# Minibinder mutations against a CarD family transcriptional regulator

The target is a CarD family transcriptional regulator, possibly a single domain of it. Its site spans strands, loops and helices, mixing hydrophobic and charged side chains.

Target sequence: MYTVGDKVVYPMHGAGVIEKIEEKKILGETRKYYILKLPCGDMKVMIPVENSNDVGVREIISEEELKGVLSALKDDSSQMPSNWNRRYRENMEKLKTGDVMEVAEVVRNLVRMDRQKKLSTGEKKMLTNAKQILLSEIILVRDIGQNEANDIIDRAI

Starting binder, 65 residues: SREEEIEFIKEDIEITLDILENLKKQVYKYGNYDAAIKYEFYYEFYEFDMEILEFLLIEQEEAEQ

Backbone model:
């Protein structure tokens, strides 16, 4: 159970600060939702209060864990299928977990492939999303601006 | 190729739509309201794939000019 002001990660969306709790009717049922404010832009997303763990919501990582993430960004790219269809599905499954290490792996591998101009259209959009997810968490962990967080990611890879 | 990518995304959308329809049935026919949470989650993946498909179709049309 989270409260207003908590910093959490919602899979596929990234890290944000819980701004408030509101009710919303979905498929005929009224449920409570956290309103999560993302650090980049004026984006807000809704997280179901009940069963939030079932969809993978977690607290942001510690600074020590972030150092491990940045170290992982420097590692050699992991093996990916040569077939872009399988790459897309495998990377999407990693992003769906919301696990910061898996997100970092996707970002690292796709950034390096993008530098070689080998990404499909779907993978370019996935990279944009994955990088925003990682960026949002770094911003909140270190309490820094978007440009500085972006530099940290770019320098690590 | 772009055509292969379009076909793949259409298939992925179709799979996700089948999942969404089953989750909706779980809510309305069987009273499984926990499925509503999963419905919201899978609807986001459907939207992600739809944006990719739209982008691919625009690129395909531009390439044919």
């Amino acid at each position: 159970m989270y409260t207003v002001g908590d910093k959490v990660v919602y899979p596929m969306h990234g890290a944000g600060v819980i701004e408030k709790i509101e009710e919303k009717k979905i498929l005929g049922e009224t449920r409570k939702y956290y309103i999560l404010k993302l650090p980049c832009g004026d984006m807000k997303v809704m997280i179901p209060v009940e069963n939030s763990n079932d969809v993978g919501v977690r607290e942001i990582i510690s600074e020590e864990e972030l150092k491990g993430v940045l170290s992982a960004l420097k590692d050699d790219s992991s093996q990916m299928p040569s077939n872009w269809n399988r790459r897309y599905r495998e990377n999407m499954e990693k992003l769906k977990t919301g696990d910061v290490m898996e997100v970092a792996e996707v970002v690292r591998n796709l950034v390096r492939m993008d530098r070689q101009k080998k990404l499909s259209t779907g993978e370019k959009k996935m990279l944009t999303n994955a990088k925003q997810i990682l960026l949002s968490e770094i911003i909140l962990v270190r309490d820094i601006g978007q440009n500085e967080a972006n530099d940290i990611i770019d320098r690590a890879i | 190729s772009r055509e292969e990518e379009i076909e793949f995304i259409k298939e992925d959308i179709e799979i996700t739509l089948d999942i969404l329809e089953n989750l909706k049935k779980q809510v309305y026919k069987y009273g499984n309201y926990d499925a509503a949470i999963k419905y919201e989650f899978y609807y986001e993946f459907y939207e992600f794939d739809m944006e990719i498909l739209e982008f691919l179709l625009i690129e395909q049309e531009e390439a044919e000019q």

All structures and binding outcomes here are computed, not measured. Each round mutates the incumbent, the best design so far, and headings name the binder's mutations.

## Round 1: Ile9Gly, Val27Thr, Glu51Leu

The starting design has no reliable placement, so the original contacts are unknown. These mutations give a worse predicted binder and are dropped. The variant is also unplaced, so contacts offer no explanation, though glycine may destabilize helix 1.

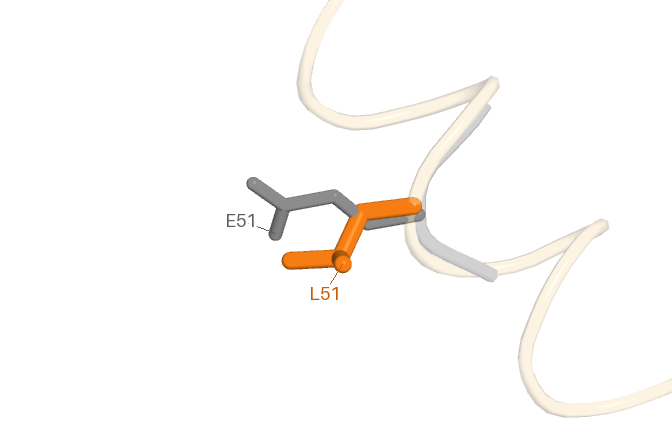
Glu51Leu, with the old binder overlaid on the new pose (old side chain gray, new orange) and no target residue (blue elsewhere) near enough to draw. The close-ups each come from a single predicted structure, whose polar contacts are dashed; the text goes by what most predictions agree on, which may be fewer bonds.

## Round 2: Ala36Tyr, Tyr39Ile, Phe48Tyr

These helix 2 positions have no known partners yet. Due to the mutations, the modelled interaction is undermined, and the start stays incumbent. No trustworthy pose shows why.

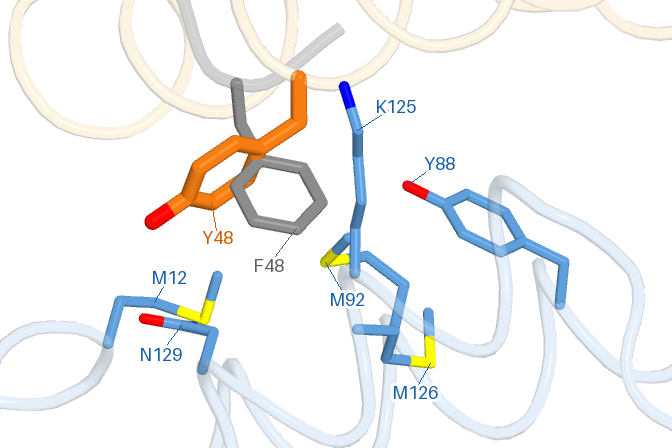
Phe48Tyr with target Tyr88, Met92 and Met126.

## Round 3: Ile15Glu, Asp34Ala, Ile37Val

Ile15 lies in helix 1 and the others in helix 2, all without known contacts. With these mutations, predicted affinity increases, making a new incumbent.

A pose emerges: Glu15 forms a salt bridge with target Arg89, Val37 rests against target Pro48, Asn51 and Val55, and Ala34 grazes that asparagine. Charge pairing and compact packing may both help.

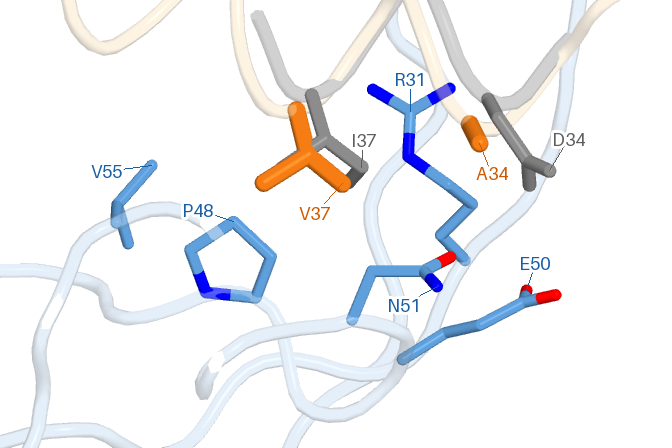
Ile37Val and Asp34Ala with target Pro48, Asn51 and Val55.

## Round 4: Tyr33Trp, Glu40Phe

In helix 2, binder Tyr33 touches target Glu29, while Glu40 meets target Ile26 and hydrogen-bonds to target Tyr33. The pair brings essentially no change in predicted binding and is set aside. Trp33 reaches target Arg31 and Glu50, and Phe40 target Ile26 and Leu27, perhaps just offsetting the lost bond.

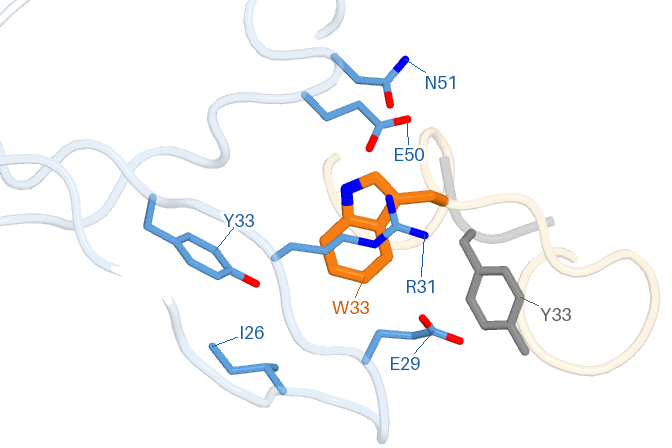
Tyr33Trp with target Glu29, Arg31 and Glu50.

## Round 5: Phe8His, Glu44Lys, Phe45Leu

Helix 1's Phe8 lies against target Trp84, Asn85, Tyr88 and Arg89. In helix 2, Glu44 hydrogen-bonds to target His13, and Phe45 touches target Met12 and Lys96. Due to these mutations, the modelled interaction is severely undermined, and the incumbent stays. The pose becomes uncertain, possibly through lost hydrophobic packing or the charge reversal.

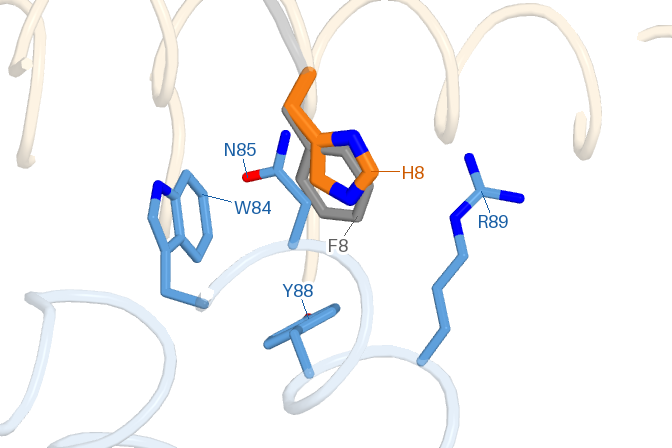
Phe8His, overlaid on the earlier pose, with target Trp84 and Tyr88.

## Round 6: Tyr33Trp, Glu40Phe, Phe55Leu

The round 4 pair returns with a change to helix 2's Phe55, which touches target Thr121. Predicted affinity increases, and all three are kept.

Phe40 now meets target Ile26, Tyr33 and Pro48, and Ile9 reaches target Trp84. Leu55 still touches target Thr121, to which binder Glu59 gains a hydrogen bond. Only Leu55 distinguishes this variant from round 4, so its smaller size may let the binder settle better.

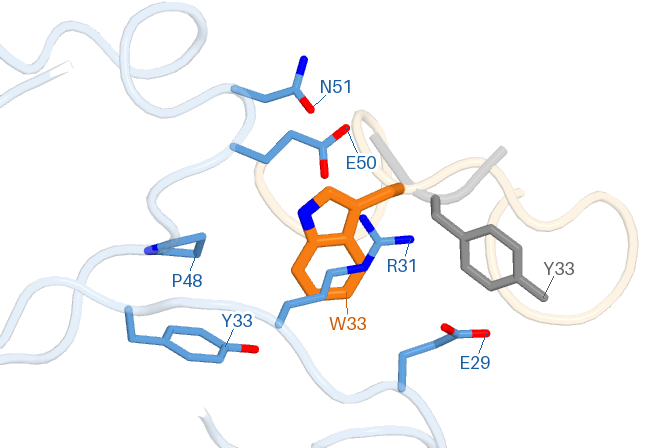
Tyr33Trp with target Arg31 and Glu50.

## Round 7: Ala36Leu, Phe45Ile

Ala36 only brushes target Leu27, while Phe45 contacts target Met12 and Lys96. The pair yields a far better predicted binder, the new incumbent.

Leu36 sits against target Tyr33 and Pro48, Phe40 adds target Met46, and Ile45 keeps its predecessor's partners. Fuller hydrophobic coverage of the strands is a plausible cause, though neither mutation is tested alone.

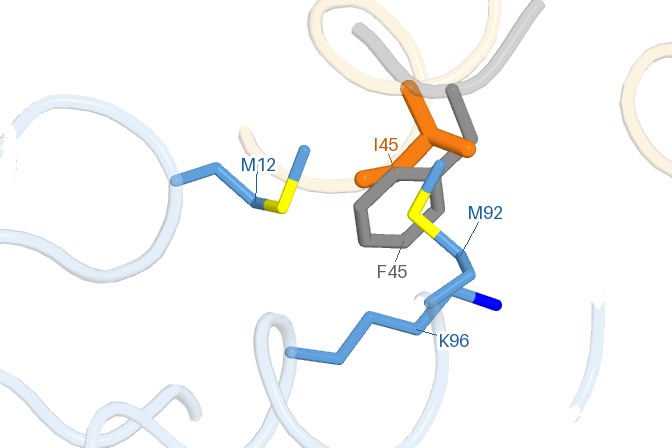
Phe45Ile with target Met12 and Lys96.

## Round 8: Glu15Gly, Ile52Leu

Glu15 pairs with target Arg89, and helix 2's Ile52 touches target Tyr88, Gly122 and Lys125. The modelled interaction is essentially undisturbed, and the incumbent stays. The salt bridge disappears, but new contacts, including Leu52 with target Thr121, may compensate.

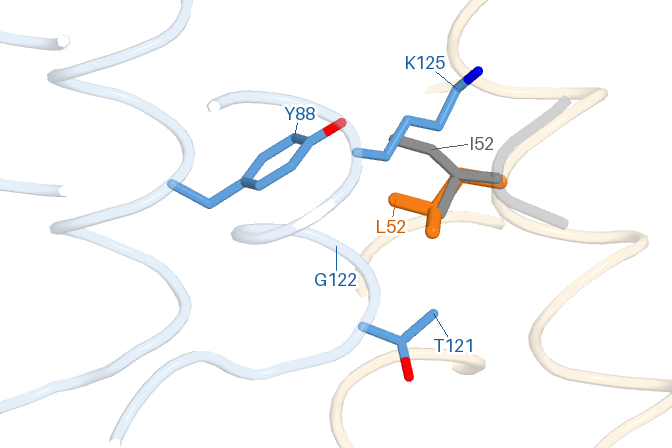
Ile52Leu with target Tyr88, Thr121 and Lys125.

## Round 9: Glu4Gln, Phe48Pro, Glu59Leu

Glu4 skims target Trp84, and Glu59 bonds to target Thr121. Phe48 nestles among target Met12, Tyr88, Met92, Lys125, Met126 and Asn129. With these mutations, predicted affinity falls sharply, and none is kept. No dependable pose remains, probably because proline removes the ring and disrupts helix 2.

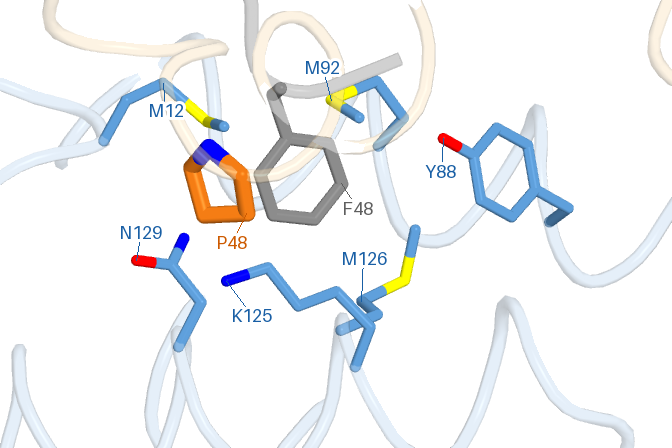
Phe48Pro, overlaid on the earlier pose, with target Met92 and Met126.

## Round 10: Phe41Tyr, Glu59Gln

Helix 2's Phe41 contacts target Pro11, Met12, Val55 and Lys96, and Glu59 bonds to target Thr121. The result is a worse predicted binder, which is discarded.

Tyr41 hydrogen-bonds to target Lys96's backbone but loses target Pro11 and Met12, suggesting that a hydroxyl suits this hydrophobic patch poorly. Gln59 keeps the bond but packs less.

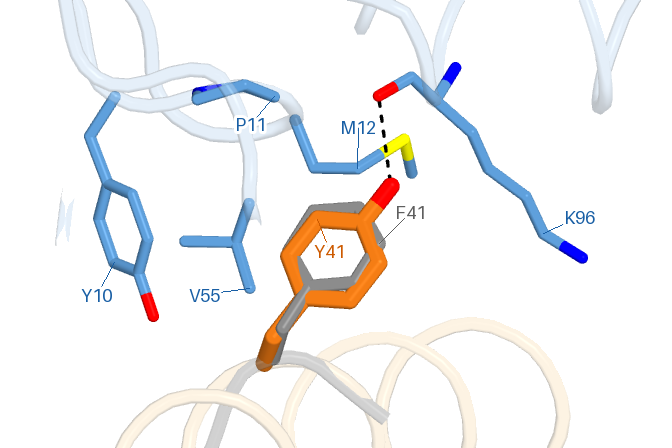
Phe41Tyr with target Pro11, Met12 and Lys96.

## Round 11: Ala34Met, Leu36Phe, Phe40Ser

Ala34 grazes target Glu50 and Asn51. Leu36 and Phe40 share target Tyr33 and Pro48, with Phe40 also on target Met46. Due to these mutations, the computed interaction is greatly undermined, and the incumbent stays.

Met34 meets target Asn51 and Asp54, Phe36 shifts to target Ile26 and Leu27, and Ser40 finds no lasting partner. Uncovering the strand patch is the likely cost.

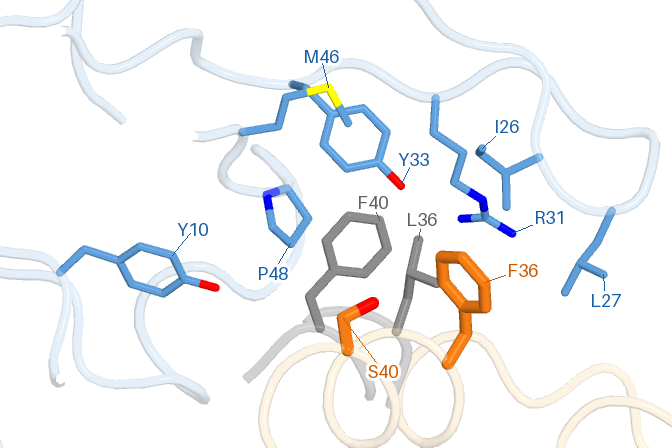
Leu36Phe and Phe40Ser with target Tyr33, Met46 and Pro48.

## Round 12: Glu15His, Ala34Val, Leu56Phe

Glu15 pairs with target Arg89, Ala34 skims target Glu50 and Asn51, and helix 2's Leu56 touches target Thr121. Expected affinity drops steeply, so the variant is rejected.

His15 loses the bridge, Val34 meets target Asn51, and Phe56 moves to target Trp84 and Gly122. Since round 8 tolerates losing the bridge, added bulk is the likelier cause.

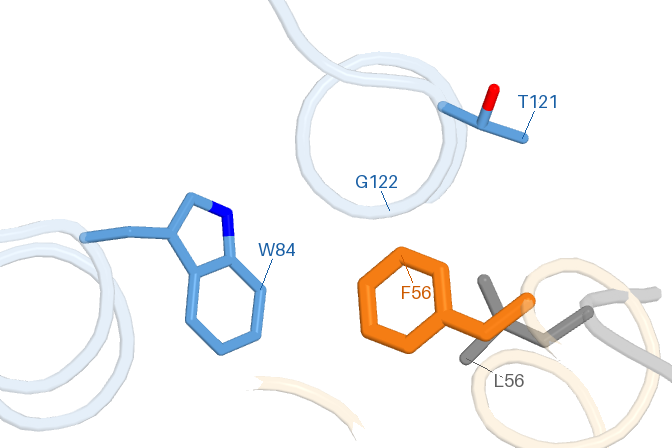
Leu56Phe with target Trp84, Thr121 and Gly122.

## Round 13: Glu15Val, Val37Lys, Phe48Val

Glu15 holds its salt bridge, Val37 touches target Pro48, Asn51 and Val55, and Phe48 fills the methionine-rich pocket. The trio makes a far worse predicted binder and is dropped. Placement becomes unreliable, perhaps because lysine brings charge to a hydrophobic contact and valine underfills the pocket.

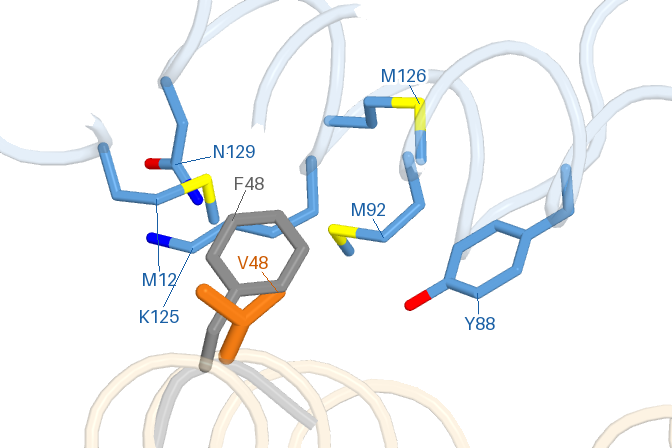
Phe48Val with target Met12, Met92 and Met126.

## Round 14: Ala34Met, Ile52Tyr

Ala34 brushes target Glu50 and Asn51, and Ile52 contacts target Tyr88, Gly122 and Lys125. Due to the pair, the modelled interaction is weakened, and neither is kept. Met34 engages its neighbours more closely and Tyr52 adds target Thr121, but Glu51 loses packing against target Lys125. These contacts do not clearly explain the decline.

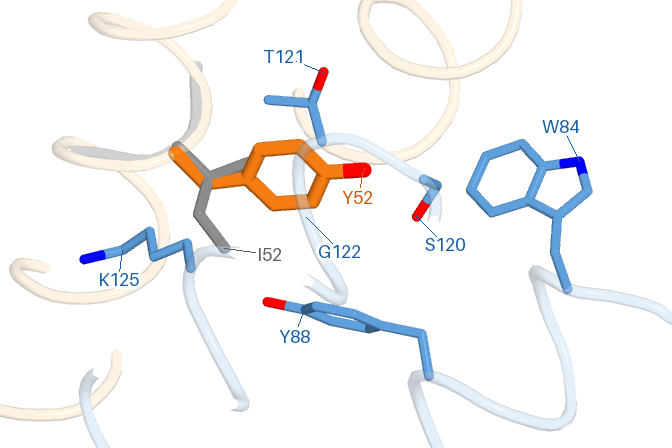
Ile52Tyr with target Tyr88, Thr121 and Lys125.

## Round 15: Asp12Leu, Glu44Ser

Helix 1's Asp12 forms a salt bridge with target Arg89, and Glu44 hydrogen-bonds to target His13. With these mutations, predicted affinity rises, and both carry forward.

Leu12 lies against target Tyr88 and Arg89, Ser44 scarcely reaches target His13, and Glu5 gains a hydrogen bond to target Ser120. The gains may outweigh the lost polar contacts and Phe48's departure from target Met12 and Tyr88.

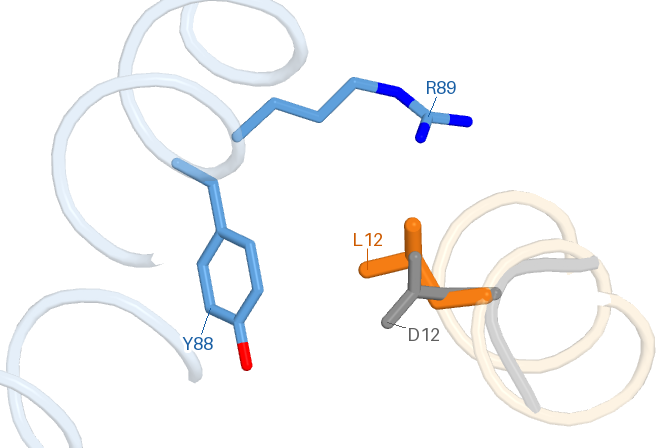
Asp12Leu with target Tyr88 and Arg89.

## Round 16: Ser44Asn, Ile45Gln

Ser44 grazes target His13, and Ile45 leans on target Lys96. The pair gives a worse predicted binder, leaving the incumbent in place. Each new amide hydrogen-bonds to the same partner, but these bonds may not repay the cost of shedding water.

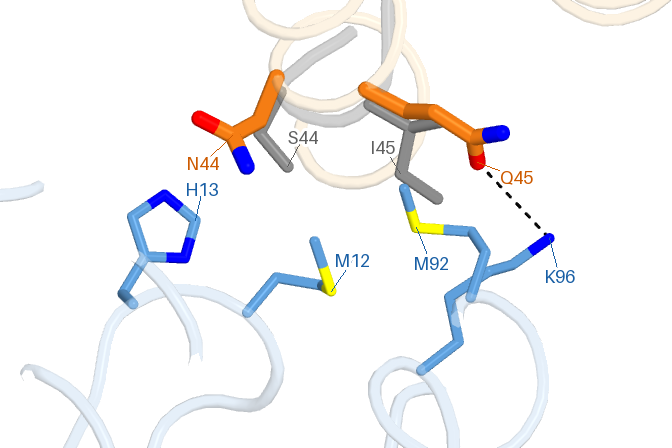
Ile45Gln and Ser44Asn with target His13 and Lys96.

## Round 17: Phe8Ala, Leu36Met, Phe48Met

Phe8 lies along the target's Trp84 helix, Leu36 covers the strand patch, and Phe48 occupies its pocket. Due to these mutations, the computed interaction is undermined, and they are dropped.

Ala8 loses target Tyr88 and Arg89, Met36 makes only glancing contacts, and Met48 loses target Lys125. Looser packing probably contributes, as may the loss of Glu5's hydrogen bonds.

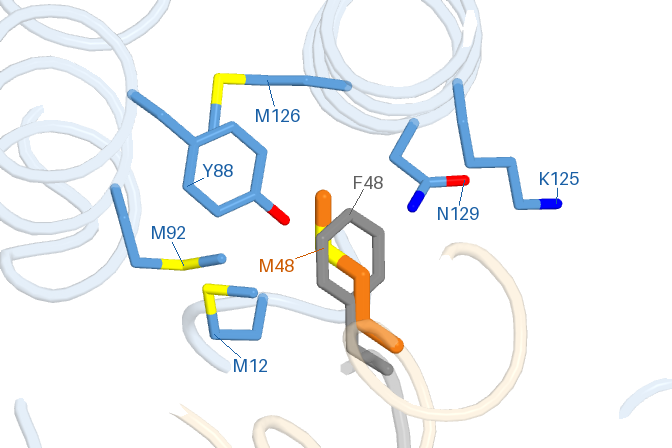
Phe48Met with target Met92, Lys125 and Met126.

## Round 18: Tyr28Arg, Ile45Trp

Helix 1's Tyr28 touches target Leu27, and Ile45 touches target Lys96. With this pair, predicted affinity decreases greatly, and the incumbent stays. Both partners remain, but Glu5 loses its hydrogen bonds and Leu12 leaves target Arg89, suggesting that the new side chains displace helix 1.

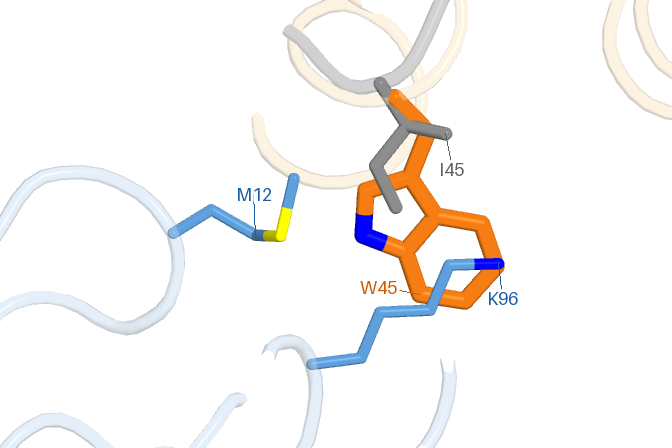
Ile45Trp with target Met12 and Lys96.

## The resulting design

The best design comes from round 15 and is predicted to bind far better than the start, with a confidently modelled interface. It carries Asp12Leu, Ile15Glu, Tyr33Trp, Asp34Ala, Ala36Leu, Ile37Val, Glu40Phe, Glu44Ser, Phe45Ile and Phe55Leu.

Final sequence: SREEEIEFIKELIEETLDILENLKKQVYKYGNWAALVKYFFYYSIYEFDMEILELLLIEQEEAEQ

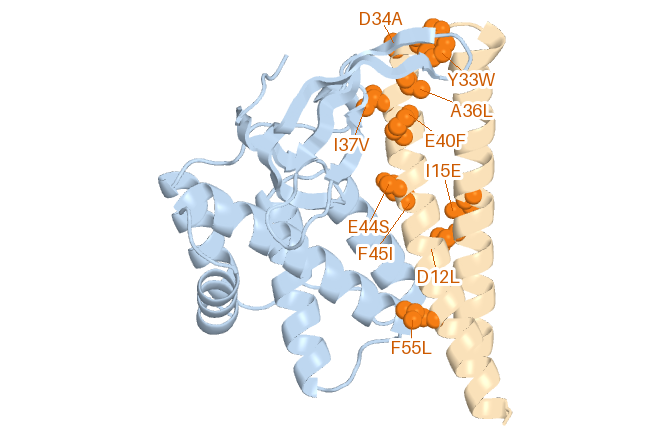
The final complex, target pale blue and binder pale orange, with mutated side chains as orange spheres.

## What this target wants

The predictions favor a hydrophobic face on binder helix 2. Leu36, Val37 and Phe40 surround target Pro48, Phe41 covers target Pro11 and Met12, and Ile45 meets target Lys96. Phe48 sits by target Met92 and Met126, followed by aliphatic Ile52 and Leu56.

On helix 1, they favor hydrophobic Phe8 and Leu12 against target Tyr88 and Arg89. Binder glutamates 5, 15, 51 and 59 supply polar contacts, though Glu15's salt bridge appears dispensable.

Mutations come in groups, so single-position lessons are inferences. The predictions disfavor shrinking the phenylalanines at 8, 40 and 48, adding polarity at 37, 41 or 45, placing large aromatics at 45, 52 or 56, and putting proline within helix 2.